Substitutions in a minibinder against CtsR

The target was the transcriptional regulator CtsR from Staphylococcus.

Target sequence: MMHNMSDIIEQYIKQLFEEAEADVVEIQRANIAERFDCVPSQLNYVIKTRFTNEHGYEIESKRGGGGYIRITKIETKDHANYIKHLMSLIGTSLSQQQAYYIIDGLLENGLISEREAKMIAAVVDRETLKMDVAARDIIRANILKRLLPVINYY

Starting minibinder sequence: MSKQELQVVLEILPEQDSEDIYQDGKNNEGQYDWLSDEQQNFLYQMAEYRRKGDTEAAEKLIEETRAQ

Modelled complex:
Amino acid sequence: MMHNMSDIIEQYIKQLFEEAEADVVEIQRANIAERFDCVPSQLNYVIKTRFTNEHGYEIESKRGGGGYIRITKIETKDHANYIKHLMSLIGTSLSQQQAYYIIDGLLENGLISEREAKMIAAVVDRETLKMDVAARDIIRANILKRLLPVINYY
Amino acid sequence: MSKQELQVVLEILPEQDSEDIYQDGKNNEGQYDWLSDEQQNFLYQMAEYRRKGDTEAAEKLIEETRAQ
Repeated sequence: MMHNMSDIIEQYIKQLFEEAEADVVEIQRANIAERFDCVPSQLNYVIKTRFTNEHGYEIESKRGGGGYIRITKIETKDHANYIKHLMSLIGTSLSQQQAYYIIDGLLENGLISEREAKMIAAVVDRETLKMDVAARDIIRANILKRLLPVINYY
Repeated sequence: MSKQELQVVLEILPEQDSEDIYQDGKNNEGQYDWLSDEQQNFLYQMAEYRRKGDTEAAEKLIEETRAQ
């Protein structure tokens, strides 16, 4: 896989969690900009796409926030707890983007294989669920709600 | 737009579904409000070209933006 700047920043942040053996990391925006010679939107993109609630993270910093970002990682090695967390994020509807974050989080946390991730993504994709947005988001939510408990048992 | 700012948007385009980007802009959902105005304009225009399959317009826009 190509290592773009987002991947590099993502891995750096994940390394901070591992080295500190901590559930919380604070990142100074200026330090990232200096270290990687990147613009603020690069870090914002990484946080918004790679450190989502679906991946098991909580972010303390508003969109366009100040000088730091606090990232809290929930325990995802406890697969039952992580599945419960994901179930709580899925309301009565689920957008394709949220579904892909859930699938990516499942893959990254070792609950599913790459093949399984691709299969699930194909099933919930808008090209598969050809209906109006509201109806497909409801069906997509139902599909994931039925799938997640199965993943935990097998 | 700086070279670095352009690179961010060029990274977003293959990673995000062009239909999601289009709907965000059409419905004023604000998912990309954290981008600069130039980055947003470029992003939405590229998503439209990709939705329509207009690769020539997309490549031309990239070239024009890099030449700034």

All structures and effects on binding described here were predicted by computation, and none was measured.

The first mutant changed glutamate 5 to aspartate in the binder's first helix, where Glu5 rested against the target's Val39. It underperformed the starting design in silico and could not be placed reliably on the target. Aspartate keeps the charge but is one methylene shorter, so it may have lacked the reach to cover the valine. The starting design remained the baseline.

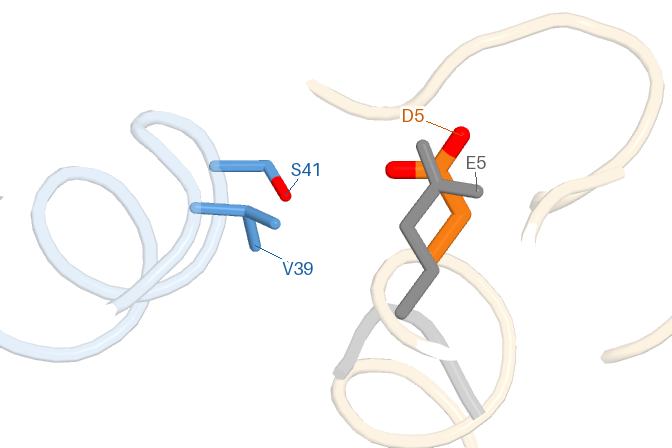
Glutamate 5 to aspartate, with the old side chain in gray, the new one in orange and the target's Val39 and Ser41 in blue. Here and below, any dashes link polar atoms that lie close in one sampled model; only those that persist from model to model count as bonds in the text.

Further along that helix, glutamate 11 was changed to phenylalanine. Glu11 had hydrogen-bonded to the target's Asn4, Ser6 and Gln42, lain against Tyr45 and formed a salt bridge with Arg50. In silico, this mutant underperformed the baseline. Its position on the target was uncertain, plausibly because a phenyl ring cannot replace the hydrogen bonds of a carboxylate in such a polar site.

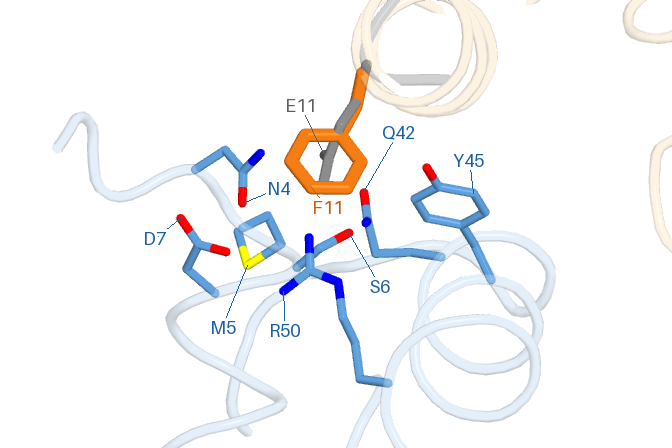
Glutamate 11 to phenylalanine, overlaid on the baseline pose, among target residues including Asn4, Ser6, Gln42 and Arg50.

Serine 2 to isoleucine altered the binder's N-terminal loop, where Ser2 only grazed the target's Val39. The mutant underperformed in silico and gave no dependable model of the complex. So faint a contact does not explain the result, although serine often caps the start of a helix, a job that isoleucine does poorly.

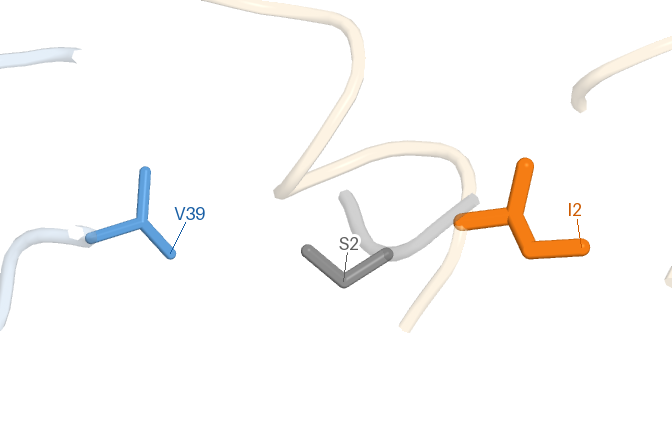
Serine 2 to isoleucine, overlaid on the baseline pose, beside the target's Val39.

In the binder's third helix, asparagine 41 was changed to lysine. Asn41 had made no consistent contact with the target. This mutant outperformed the starting design in silico and became the baseline. Lys41 had no regular partner either, but the binder's Asp17 now lay against the target's Arg126. Any benefit was probably indirect: lysine favors a helix more than asparagine does, and its charge may have eased repulsion within this acidic binder.

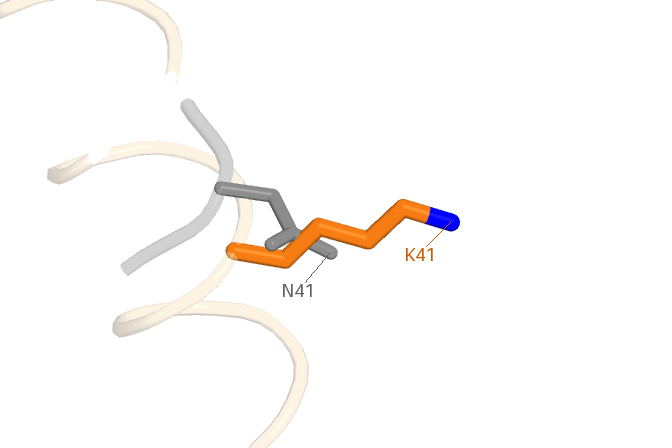
Asparagine 41 to lysine, with no target residue near enough to be drawn.

Isoleucine 12 to valine came next, at a first-helix position that leaned on the target's Tyr45. Against the new baseline, it underperformed in silico. Val12 still reached Tyr45, but the binder's Glu15 lost its hydrogen bond to target Asn4, and the binder's Trp34 lost contact with target Ser41 and Asn44. The smaller side chain may have let the helix settle differently, loosening contacts elsewhere.

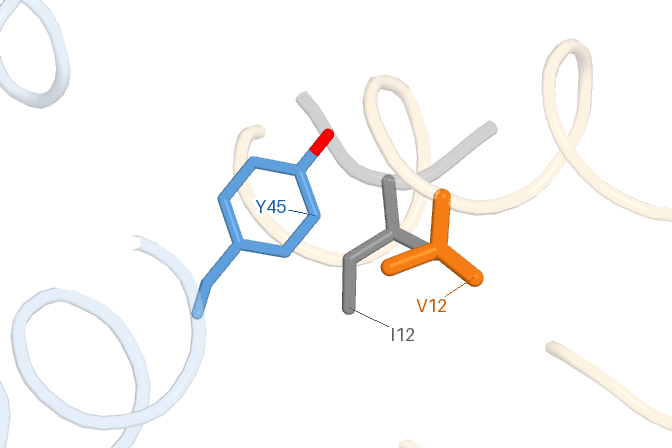
Isoleucine 12 to valine beside the target's Tyr45.

One mutant combined valine 8 to threonine, glutamate 11 to histidine and glutamine 39 to leucine. In the baseline's first helix, Val8 sat against the target's Ser41 and Gln42, while Glu11 touched target Asn4 and hydrogen-bonded to Ser6, Gln42 and the backbone of Met5. The binder's Gln39, in the third helix, hydrogen-bonded to target Ser41. The combination underperformed by a wide margin in silico, with no trustworthy placement. Each substitution changed the chemistry of a contact, and this mutant alone could not apportion the loss.

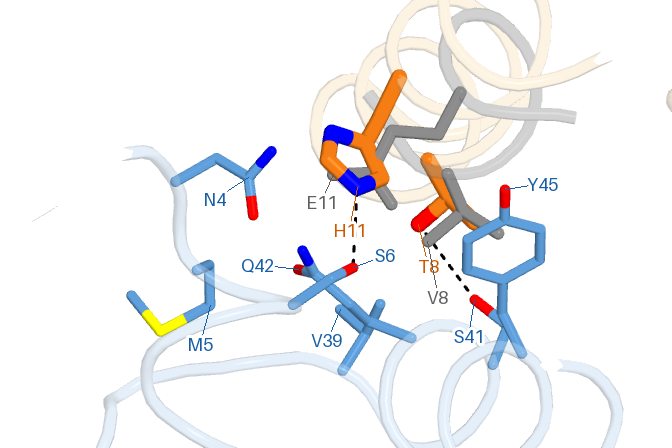
Glutamate 11 to histidine and valine 8 to threonine, with target residues including Asn4, Ser6, Ser41 and Gln42.

Glutamate 11 to histidine was then tested alone, replacing the same hydrogen bonds to the target's Met5, Ser6 and Gln42. It too underperformed heavily in silico, and the complex was again poorly defined. This substitution was therefore sufficient for a large loss, though that did not show the other two to be harmless. Histidine can form hydrogen bonds, but its mostly neutral ring probably could not match the charge and geometry of glutamate.

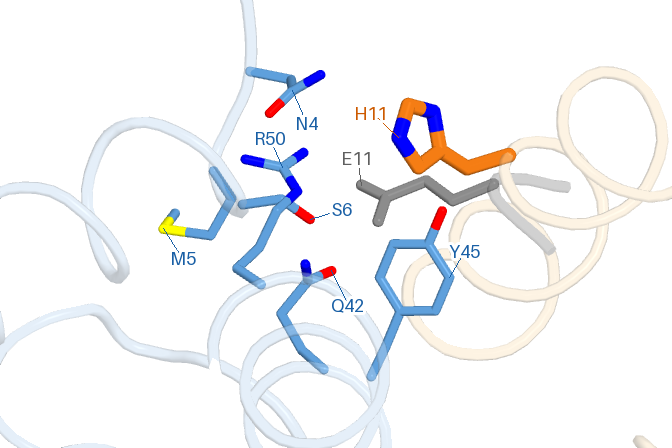
Glutamate 11 to histidine, with target residues including Asn4, Met5, Ser6 and Gln42.

Tryptophan 34 to lysine changed a binder loop residue that lay across the target's helical residues Ser41, Asn44, Tyr45 and Lys48. In silico the mutant greatly underperformed the baseline, and no convincing arrangement of the two proteins emerged. The likely cost was the loss of a broad aromatic surface, perhaps compounded by a positive charge next to target Lys48.

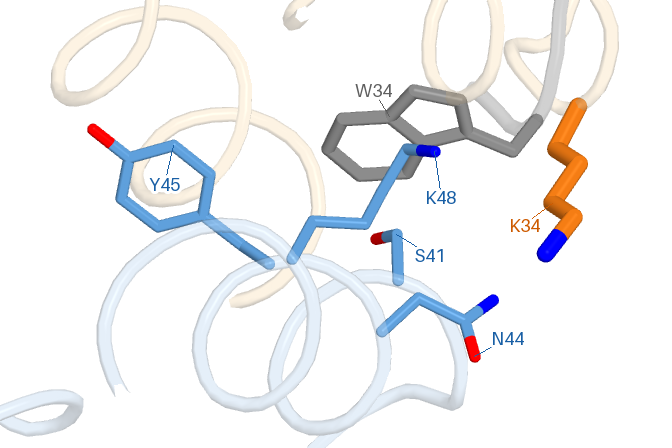
Tryptophan 34 to lysine, overlaid on the baseline pose, with the target's Ser41, Asn44, Tyr45 and Lys48.

In the loop after the binder's first helix, glutamine 16 was changed to isoleucine. Gln16 had hydrogen-bonded to the target's Tyr45 and Gln97. This mutant underperformed in silico, and its docking was uncertain. An isoleucine side chain can neither donate nor accept a hydrogen bond, which suggests that the amide had been useful here.

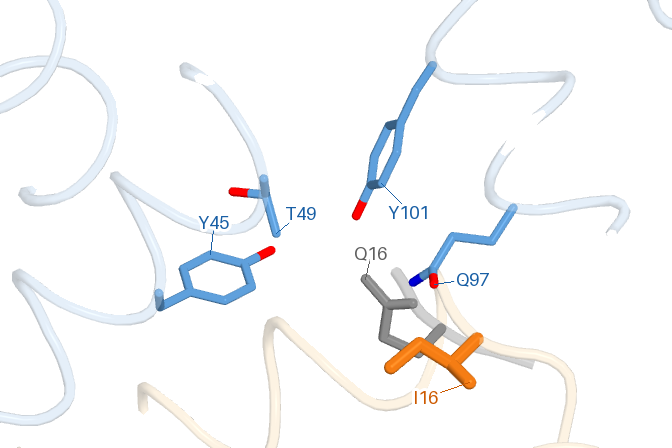
Glutamine 16 to isoleucine, with the target's Tyr45, Thr49, Gln97 and Tyr101.

The neighboring substitution, glutamate 15 to tyrosine, fell at the end of the first helix. There Glu15 hydrogen-bonded to the target's Asn4 and Tyr45 and formed a salt bridge with Arg50. The mutant underperformed severely in silico and had no well-defined position on the target. Tyrosine offers a hydroxyl, but it was presumably too bulky for the site and had no negative charge for the arginine.

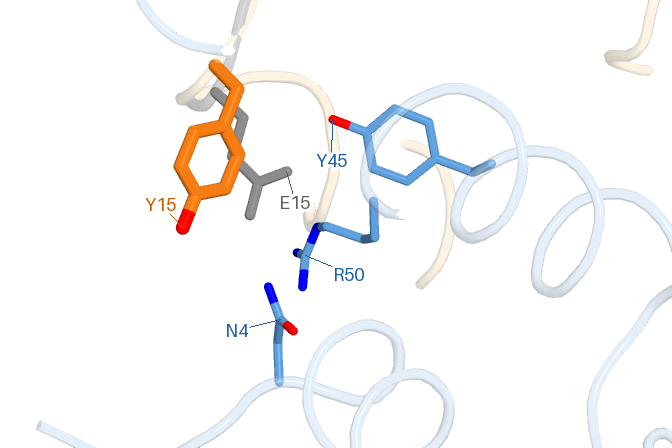
Glutamate 15 to tyrosine, overlaid on the baseline pose, with the target's Asn4, Tyr45 and Arg50.

Valine 8 to asparagine, tryptophan 34 to phenylalanine and alanine 57 to glycine were made together. Val8 had touched the target's Ser41 and Gln42, Trp34 had covered the patch around target Asn44 and Tyr45, and Ala57, in the binder's fourth helix, had no lasting target contact. The result underperformed the baseline by a large margin in silico, without a reliable model of the complex. Asparagine may have spoiled a nonpolar contact and glycine may have destabilized its helix, but no single substitution could be blamed.

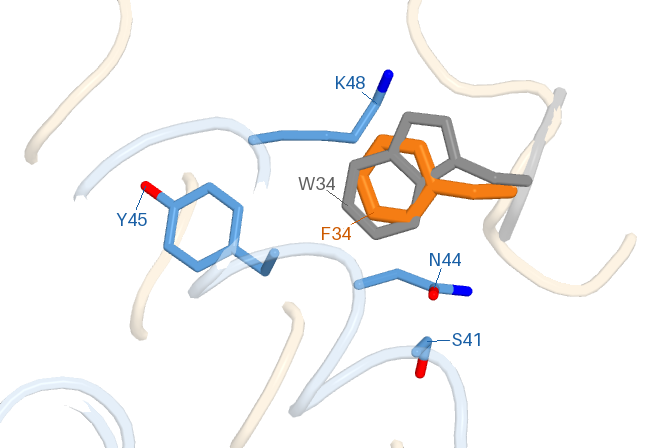
Tryptophan 34 to phenylalanine, overlaid on the baseline pose, with the target's Ser41, Asn44, Tyr45 and Lys48.

Another mutant combined glutamine 7 to methionine, aspartate 20 to leucine and tryptophan 34 to phenylalanine. Gln7, in the first helix, had only brushed the target's Gln42, and Asp20, in the second, had only brushed target Arg126. Trp34 had covered its usual patch. This combination strongly outperformed the baseline in silico and replaced it.

Phe34 kept the contacts with the target's Ser41, Asn44, Tyr45 and Lys48, while Met7 and Leu20 had no persistent partners. The binder's Glu11 gained contact with target Tyr45 and its Gln31 gained a hydrogen bond to target Lys48, although its Gln16 lost the bond to target Gln97. The smaller ring may have allowed a closer fit, but its share of the gain was not isolated. Phenylalanine was at least tolerated, which pointed to the other substitutions as the trouble in the preceding mutant.

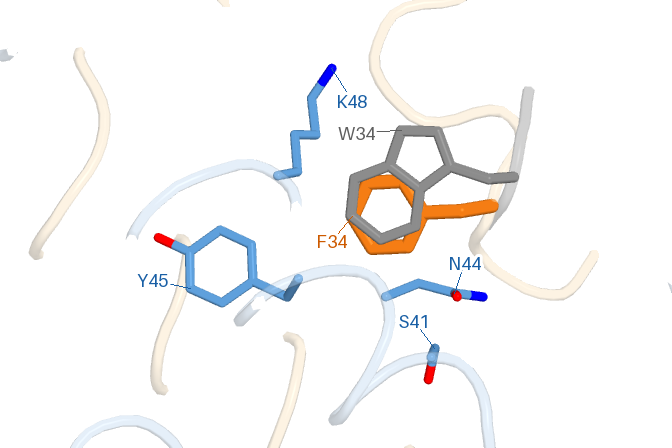
Tryptophan 34 to phenylalanine, with the target's Ser41, Asn44, Tyr45 and Lys48.

Leucine 20 to aspartate then restored the original residue in the second helix, where the leucine had not engaged the target consistently. The mutant outperformed in silico and was carried forward as the baseline. Asp20 formed a salt bridge with the target's Arg126, and the binder's Gln16 regained its hydrogen bond to target Gln97. Charge pairing was the likely reason. The earlier gain thus appeared to come from Met7, Phe34 or both, in spite of the leucine.

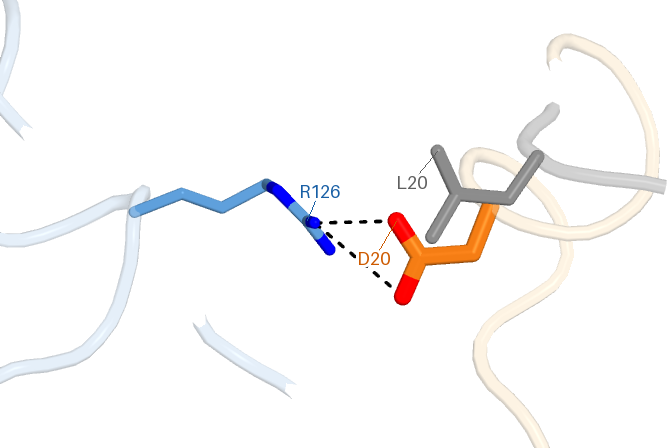
Leucine 20 to aspartate beside the target's Arg126.

On this baseline, glutamate 15 was changed to leucine. Glu15 still bonded to the target's Asn4, Tyr45 and Arg50, but it also sat near the like charge of target Asp7. In silico, the mutant underperformed markedly. Leu15 made only glancing contact with Tyr45. The binder's Glu11 no longer lay against target Asn4 and Ser6, and its Gln16 lost the hydrogen bond to Tyr45, although its Asp17 gained contact with target Arg126. Any relief from repulsion seemed small beside the loss of the polar network.

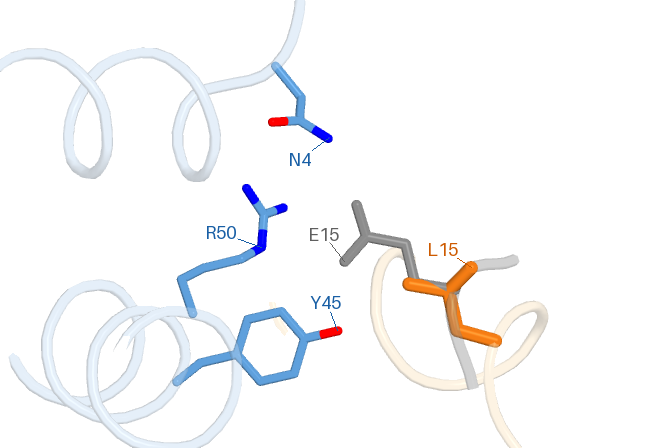
Glutamate 15 to leucine, with the target's Asn4, Tyr45 and Arg50.

Glutamate 11 to arginine reversed the charge of a residue that now rested on the target's Asn4, Ser6 and Tyr45 and hydrogen-bonded to Ser6 and Gln42. The mutant underperformed sharply in silico. Arg11 retained only the contact with Asn4. The binder's Glu15 was no longer close to target Asp7 but lost its bond to Asn4, and added contacts from binder Asp17 to target Arg126 and binder Gln31 to target Lys48 did not compensate. A long, positive hydrogen-bond donor was probably a poor match for a site that suited an acceptor.

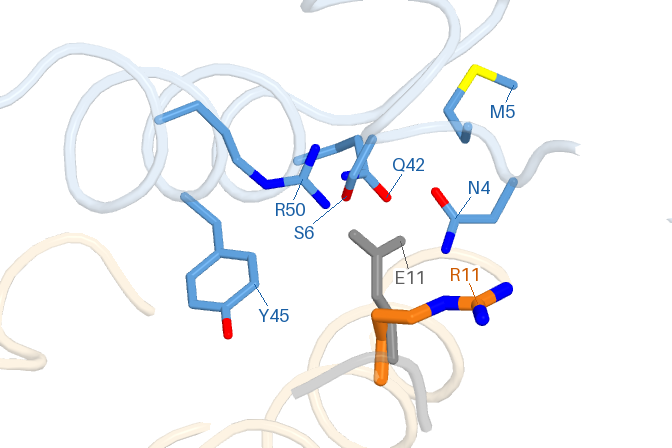
Glutamate 11 to arginine, with target residues including Asn4, Ser6, Gln42 and Tyr45.

In the binder's loops, aspartate 17 to methionine, phenylalanine 34 to isoleucine and leucine 35 to valine were combined. Asp17 had formed a salt bridge with target Arg126, Phe34 had covered the patch from target Ser41 to Lys48, and Leu35 had just reached that serine. This mutant greatly underperformed in silico and could not be positioned with any certainty. Losing the salt bridge or the flat aromatic ring could each have mattered, but the effects of the substitutions were not separated.

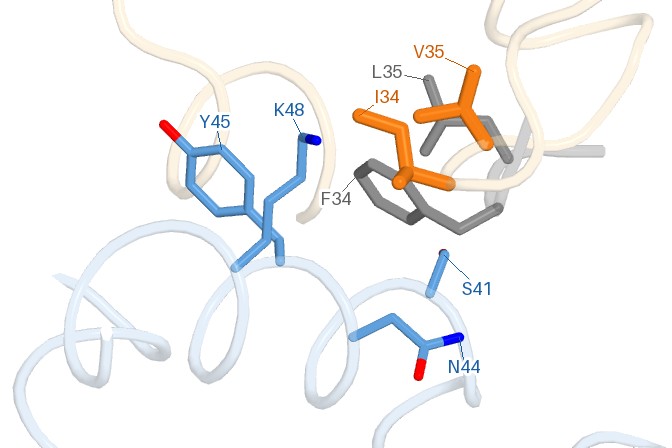
Phenylalanine 34 to isoleucine and leucine 35 to valine, overlaid on the baseline pose, with the target's Ser41, Asn44, Tyr45 and Lys48.

Glutamate 15 to glutamine put an amide in place of the carboxylate that bonded to the target's Asn4, Tyr45 and Arg50. By a wide margin, it underperformed the baseline in silico. Gln15 kept the hydrogen bond to Tyr45 but neither the one to Asn4 nor the salt bridge. The binder's Glu11 also fitted less closely against target Ser6, and its Gln16 lost the bond to Tyr45. Since glutamine is nearly the same size as glutamate, the missing charge was the likeliest cause, as it may have been with tyrosine and leucine.

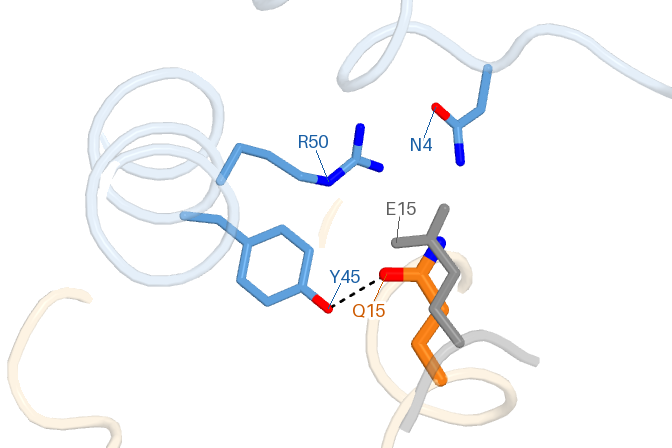
Glutamate 15 to glutamine, with the target's Asn4, Tyr45 and Arg50.

Glutamate 5 to tryptophan returned to the first-helix residue that lay against the target's Val39. The mutant underperformed heavily in silico. Trp5 only skimmed the valine, and the binder's Gln4 shifted its contact from target Val39 to target Asp37. Taken with the aspartate result, this suggested that glutamate's length and flexibility fitted that target loop better than either a shorter or a bulkier side chain.

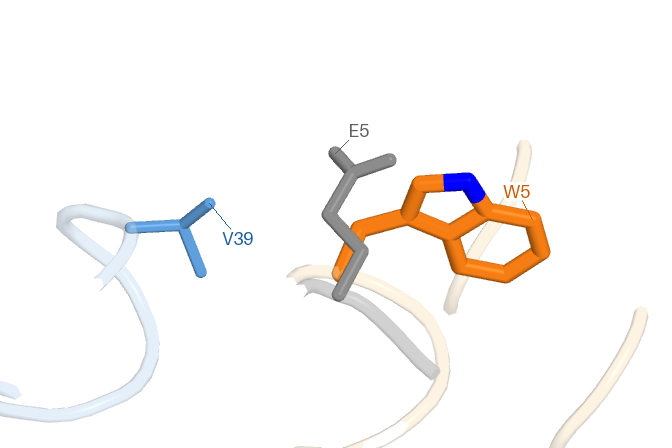
Glutamate 5 to tryptophan beside the target's Val39.

The best design overall was the baseline obtained when Asp20 was restored. It differed from the start by glutamine 7 to methionine, tryptophan 34 to phenylalanine and asparagine 41 to lysine. It far outperformed the starting design in silico, and its interface was predicted with confidence.

Final minibinder sequence: MSKQELMVVLEILPEQDSEDIYQDGKNNEGQYDFLSDEQQKFLYQMAEYRRKGDTEAAEKLIEETRAQ

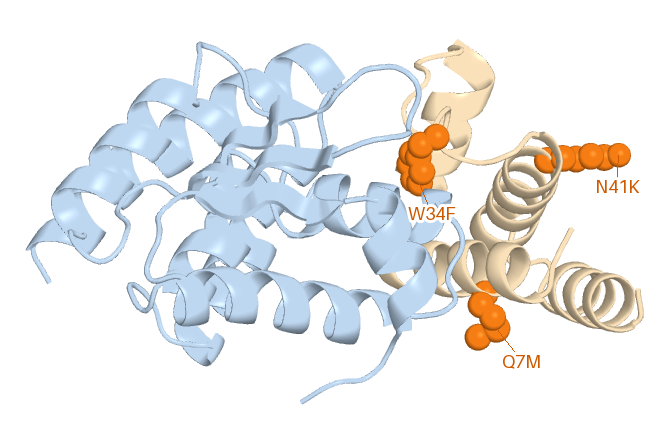
The whole final complex, with the target in pale blue, the binder in pale orange and the side chains that differ from the start as orange spheres.

The predictions favored a binder whose first helix presented glutamates at positions 11 and 15, the former hydrogen-bonding to the target's Ser6 and Gln42 and the latter engaging its Asn4, Tyr45 and Arg50. On the same helix, they preferred isoleucine over valine at position 12, against target Tyr45, and glutamate at position 5, against target Val39. Position 34 appeared to need an aromatic ring across the target's Ser41, Asn44, Tyr45 and Lys48. The best design had phenylalanine there, though its benefit was never separated from that of binder Met7. Glutamine was favored at position 16 for target Tyr45 and Gln97, aspartate at 20 for target Arg126, and lysine at 41 away from the interface. The binder's Gln4, Val8, Asp17, Gln31 and Gln39 also made modelled contacts, but none was varied alone.

The predictions argued against neutralizing or reversing the charge at binder positions 11 and 15, even with glutamine at 15. They also disfavored the nonpolar replacements tried at 2, 16 and 20, a shorter or much bulkier side chain at 5, and lysine in place of the ring at 34.